Q: What are the starting sequences?

A: The target is an acetyltransferase family protein from Eubacteriales, possibly a single domain of it: MIKFCNSKDLDVDKVKDFYCNYATWKVPSKYEDWAKIIKKSSSIITCWDNNSLIGIARSLSDEVRWATIIDVLVHPKYRGKGIGSNIIESLLEQPEMYVRTIYLATPDKEDFYNKLGFKTANGHCSYMIKVKNDIEDNYILPVN

The 63-residue minibinder starts as: MIEIDKSKLYEIKDGDEYIRAKRKDDGTYLVRKYQPDKNDPKITIYVGLGKKITEEELKKLLE

Predicted complex (target, then binder):
């Protein structure tokens, strides 16, 4: 049975292990880092197949003007089933997401987010990044 | 005939099950079963993937 939940009362090891096994980007590997990420997130949506975590996304919001969606991940064997869109729809319903503008970055999923009401910000602004190499060097890049 | 407020999130009780309907950009509605948490009213659990329905179908559910 597939369930979507907005509780942040989460087993930190399950969240950590899910990202560390399936993310296609570098993630922290320490328990305490994931405990802090969960605590500092404004909202988190989790998706479960019975007791197995199969999808997650989180947001950071000032609850007035700006929010971002980050760390969207669906288990590889559960992709293409509408789980990603349900997670994002549920996240957008959270009171913390009632802000003027919601931002996200995606390497190659523009069409997916367009169907959810996002548009590309081309011509309005640029995203600029600064990477702290000593922090990134302690992250892992999960394989498969 | 029920008039649909396009800005409203509709909540419907069906026995022990709660149903939410939310309008999408294309004018259809995503209908999901959910269970509010008894201890914390801010916690919700959606059960299943939901169903996309038309506005006319939503009006029938609200009757």
């Amino acid at each position: 049975m597939i369930k979507f939940c907005n509780s942040k009362d989460l087993d930190v090891d399950k969240v950590k292990d899910f990202y560390c096994n399936y993310a296609t980007w570098k993630v922290p590997s320490k328990y305490e880092d994931w405990a802090k990420i969960i605590k500092k997130s404004s909202s988190i949506i989790t998706c479960w197949d019975n007791n197995s975590l199969i999808g997650i996304a989180r947001s950071l919001s000032d609850e007035v003007r700006w929010a971002t969606i980050i760390d969207v991940l669906v288990h590889p064997k559960y992709r293409g089933k509408g789980i990603g869109s349900n997670i994002i729809e549920s996240l957008l319903e959270q009171p913390e997401m009632y802000v003027r503008t919601i931002y996200l970055a995606t390497p190659d999923k523009e069409d997916f987010y367009n169907k959810l009401g996002f548009k590309t910000a081309n011509g309005h602004c640029s995203y600029m990044i600064k990477v702290k190499n000593d922090i990134e060097d302690n992250y892992i890049l999960p394989v498969n | 005939m029920i008039e649909i407020d396009k800005s409203k999130l509709y909540e419907i009780k069906d026995g022990d099950e709660y149903i939410r309907a939310k309008r999408k950009d294309d004018g259809t509605y995503l209908v999901r079963k959910y269970q509010p948490d008894k201890n914390d009213p801010k916690i919700t659990i959606y059960v299943g993937l939901g169903k996309k329905i038309t506005e006319e179908e939503l009006k029938k559910l609200l009757e």

Q: Where do they meet?

A: The binder's fifth strand and the following loop, T44 to G48, pair with the target's backbone at I2, F4 and N6. Binder K22, K24 and R32 face a target helix carrying E89, S90 and E93. All structures and effects on binding here are computed predictions, not measurements.

Q: Each step mutates the template, the best binder so far. What does K22R+R32S do, in the third and fourth strands?

A: Predicted affinity falls sharply, and the binder can no longer be placed reliably. In the template, K22 forms a salt bridge with target E89, while R32 bonds to S90 and E93. Arginine keeps the charge at 22, but serine is short and neutral, making R32S the likelier cause.

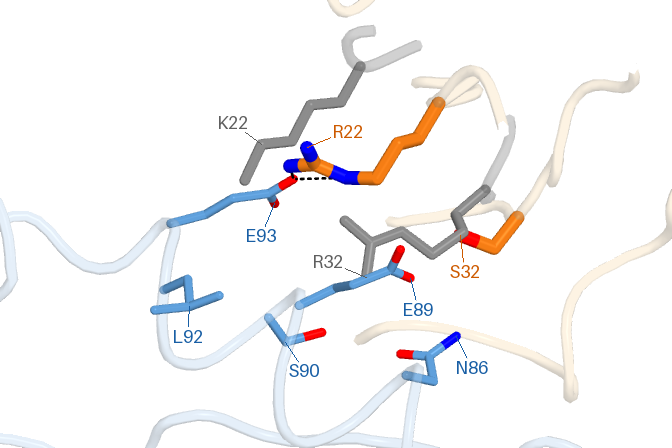
Binder K22R+R32S near target E89, S90 and E93, with old side chains gray, new ones orange and target residues blue. Each close-up shows one of several predicted models, with close polar atoms joined by dashes; the text counts only contacts that most of the models share.

Q: What about K22Y+I43K?

A: This is a far poorer predicted binder, with an uncertain position. Tyrosine gives up the charge facing target E89, and lysine replaces a branched loop residue resting against target S7. Either could be responsible.

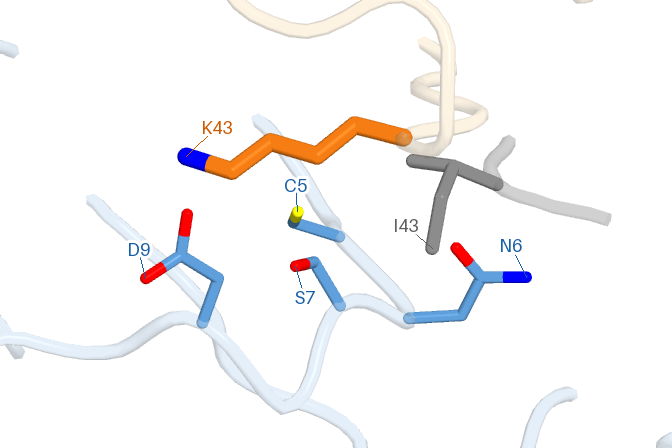
Binder I43K with target C5, N6, S7 and D9.

Q: And I43L+L49H, in the loops flanking the fifth strand?

A: Predicted affinity is lower, and no dependable arrangement emerges. Leucine reshapes the side chain next to target S7. Histidine brings polarity where L49 lies against the target's hydrophobic F4 and I83, which may suit that patch poorly.

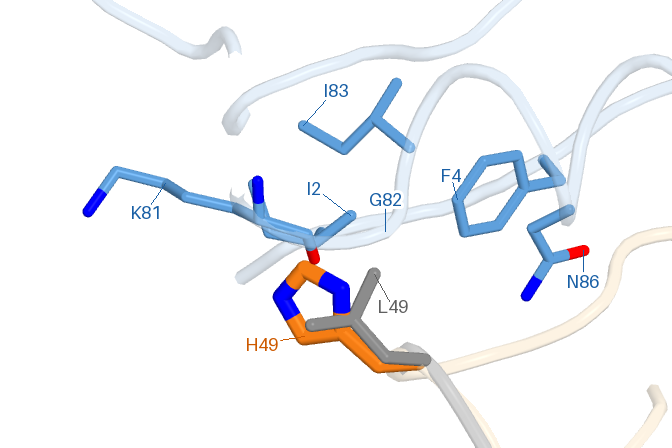
Binder L49H with target F4, I83 and N86.

Q: How does I43P+I45V fare?

A: It is computed to be strongly unfavorable, leaving the binding geometry unresolved. Proline restricts the backbone just before the paired strand, and valine shortens a side chain touching target K3 and C5. Their effects can't be separated.

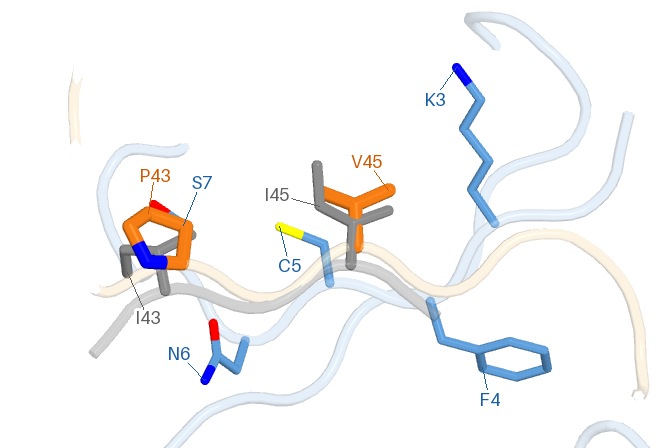
Binder I43P+I45V with target K3, C5 and S7.

Q: What does K22R do alone?

A: Predicted affinity rises, and this becomes the template. R22 stays against target E93 but loses the salt bridge to E89. Binder Y46 now also leans on E93, and binder D25 reaches target G117. These shifts don't clearly explain the gain, though the result points to R32S as the problem in the first step.

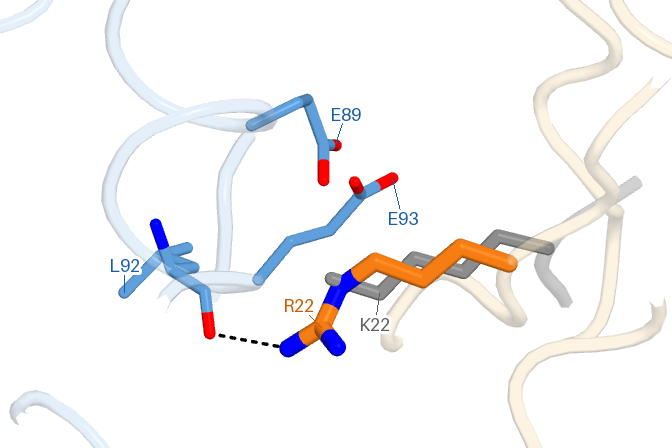
Binder K22R with target E89, L92 and E93.

Q: And I43K alone?

A: Predicted affinity is much lower, with no trustworthy placement. This mutation is therefore enough to cause a large loss. Isoleucine's compact, branched shape may fit beside target S7, or support the binder's loop, in a way flexible lysine cannot.

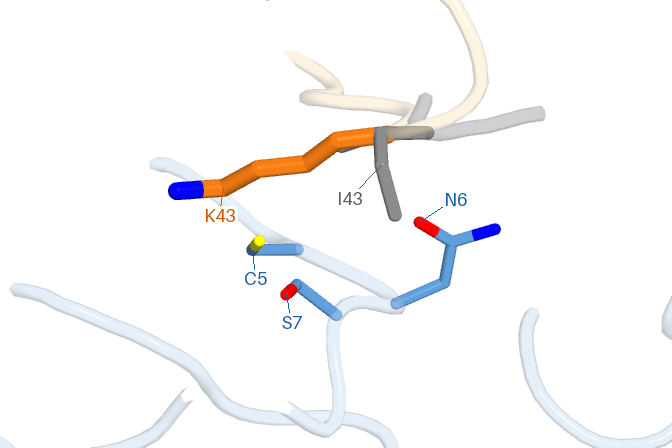
Binder I43K with target C5, N6 and S7.

Q: What happens with R20E+R22N, both in the third strand?

A: The pair is computed to be very unfavorable, and the complex becomes ill-defined. R20 grazes target E93 and R22 lies against it. Removing both positive charges and adding a negative one probably clashes with this acidic helix.

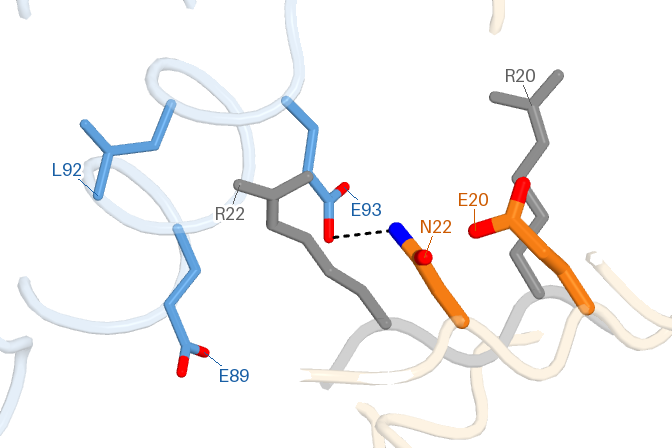
Binder R20E+R22N with target E89, L92 and E93.

Q: How about L9H+T44L, in the second and fifth strands?

A: It makes a much poorer predicted binder. H9 loses leucine's faint touch on target E93. L44 keeps the backbone hydrogen bonds to target N6 and also rests against it, but the recently gained D25 and Y46 contacts disappear. These small changes don't explain so large a loss.

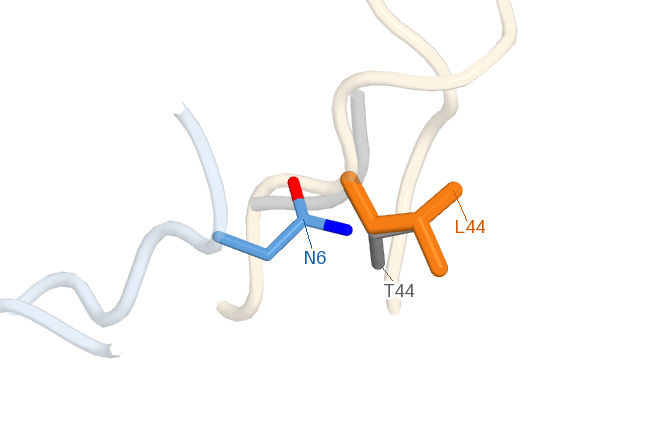
Binder T44L with target N6.

Q: What does T44A+Y46L do within the paired strand?

A: Predicted affinity drops steeply, and the model cannot settle on a placement. Y46 ties both parts of the site together, lying against target F4 and hydrogen-bonding to E93. Leucine lacks its ring and hydroxyl, while alanine favors strands less than threonine does. Both may contribute.

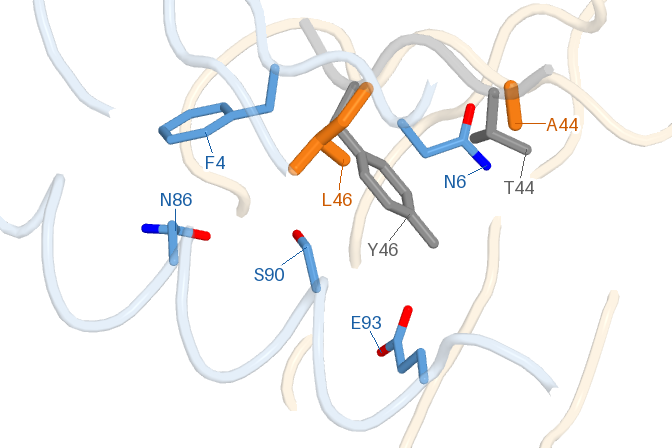
Binder T44A+Y46L with target F4, N6 and E93.

Q: And I43F?

A: Predicted affinity is far lower, and the binder's position is unclear. Phenylalanine is hydrophobic too, so that property alone is not enough beside target S7. Isoleucine's particular shape seems to matter.

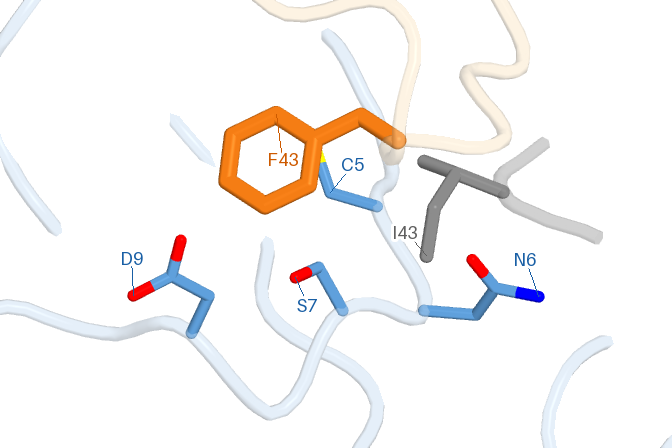
Binder I43F with target C5, N6, S7 and D9.

Q: What about R22L+L30I, on neighboring strands?

A: This is computed to be highly unfavorable, with no reliable complex. Leucine removes the positive charge beside target E93, and isoleucine moves the branch point of a side chain touching target E89. Lost charge is a plausible cause, but it isn't isolated.

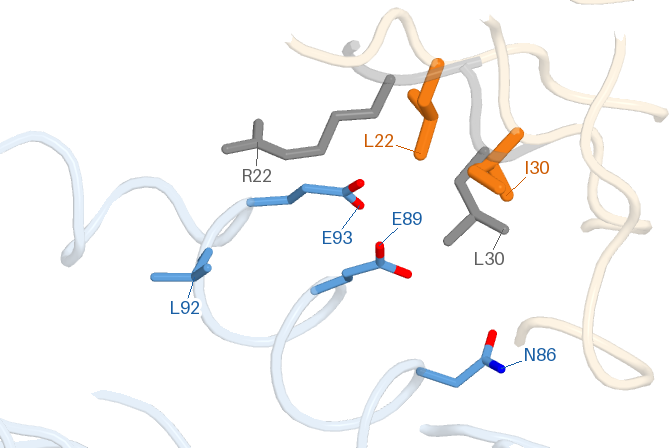
Binder R22L+L30I with target E89, L92 and E93.

Q: How does L49I compare?

A: Predicted affinity is about unchanged, so the template stays. Isoleucine still covers target F4 and I83. The backbone hydrogen bond to target N86 passes from binder residue 49 to G50, R22 gains a salt bridge to E93, and D25 leaves G117. The patch apparently accepts either aliphatic shape.

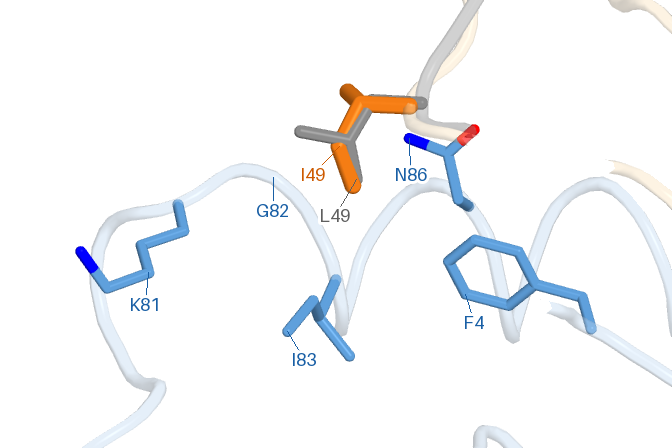
Binder L49I with target F4, I83 and N86.

Q: And R32Y+G48L?

A: Predicted affinity falls a long way, and the binding mode is uncertain. R32 bonds to target N86, S90 and E93, a network tyrosine is unlikely to reproduce. G48 pairs with the backbone of target I2, where leucine might crowd or strain the loop.

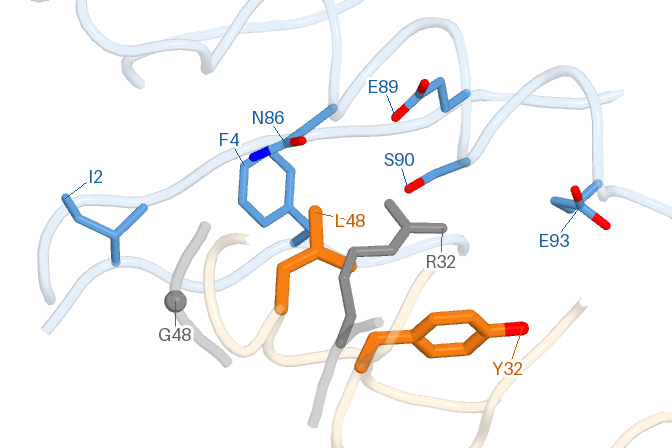
Binder R32Y+G48L with target I2, N86, S90 and E93.

Q: What does L9I do?

A: It is computed to be roughly neutral and isn't kept. Both side chains only brush target E93, consistent with a position at the edge of the site.

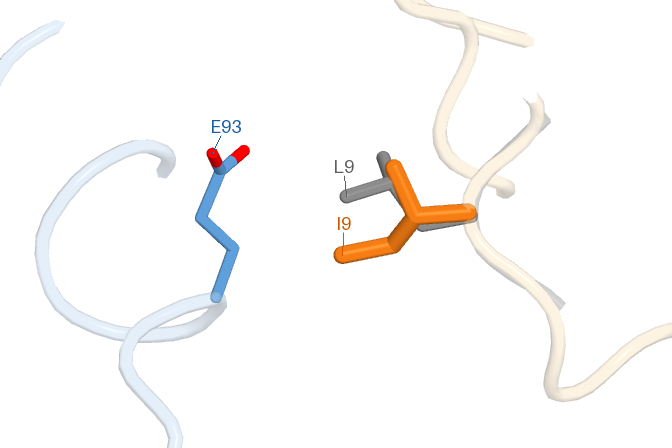
Binder L9I with target E93.

Q: What about L30F+T44I?

A: This is a better predicted binder and becomes the template. F30 sits against target E89 as leucine did, and I44 keeps the backbone bonds to target N6. Binder L49 shifts from I83 to N86 and G50 bonds to N86, while the D25 contact and Y46's packing against E93 go. A broader ring at 30 or a strand-favoring, branched residue at 44 may help, but neither is tested alone.

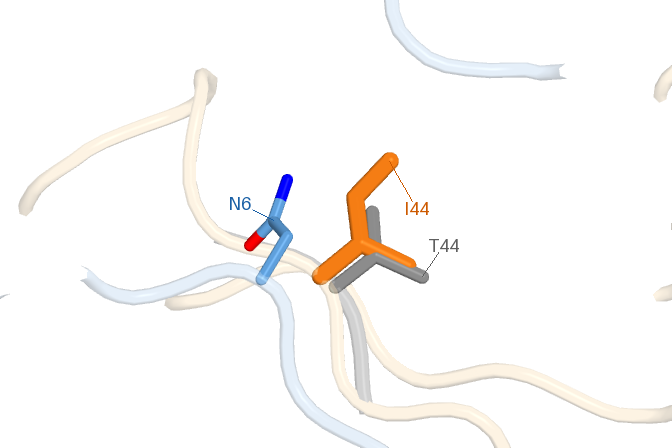
Binder T44I with target N6.

Q: And I45T+V47L, in the fifth strand?

A: Predicted affinity is higher, and both mutations are kept. T45 preserves the contact with target K3. L47 now reaches K3 too, whereas valine only skimmed target M1 and I2. The longer side chain may cover the lysine's hydrocarbon stem, though the credit belongs to the pair.

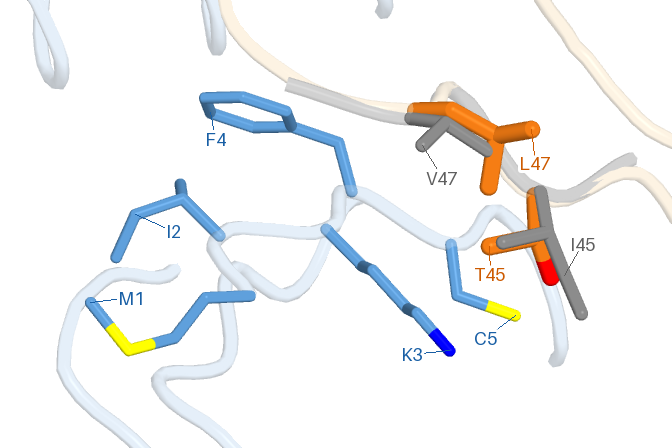
Binder I45T+V47L with target M1, I2 and K3.

Q: Which design is best overall?

A: The one carrying K22R+L30F+T44I+I45T+V47L. Its predicted affinity is far higher than at the start, and its interface is modelled confidently: MIEIDKSKLYEIKDGDEYIRARRKDDGTYFVRKYQPDKNDPKIITYLGLGKKITEEELKKLLE

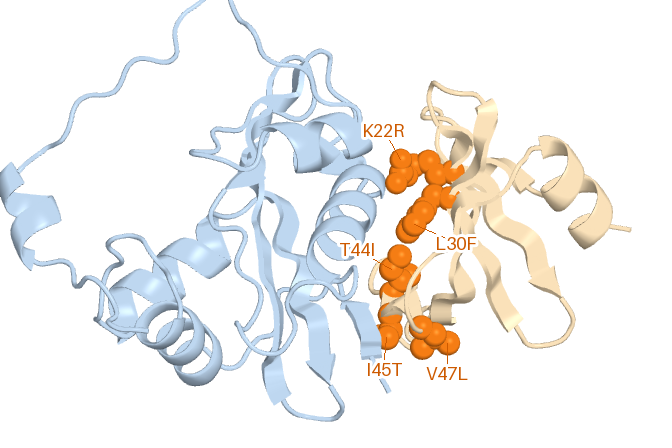
The final complex, with the target pale blue, the binder pale orange and side chains changed from the start as orange spheres.

Q: What does this target want from a binder?

A: The predictions favor backbone pairing from binder positions 44, 46 and 48 to target N6, F4 and I2. Along that stretch they favor branched I44, T45 and L47 against target K3, and Y46 spanning target F4 and E93. Position 49 takes leucine or isoleucine over F4.

Opposite the acidic helix, they favor positive side chains. In the final model, binder R20, R22 and K24 form salt bridges with target E89 or E93, R32 hydrogen-bonds to N86 and S90, and F30 rests against E89.

They argue for keeping binder I43, since lysine and phenylalanine each cause a large predicted loss. They also argue against removing the positive charges at 20, 22 or 32, or replacing Y46 or G48, although that evidence comes from paired mutations.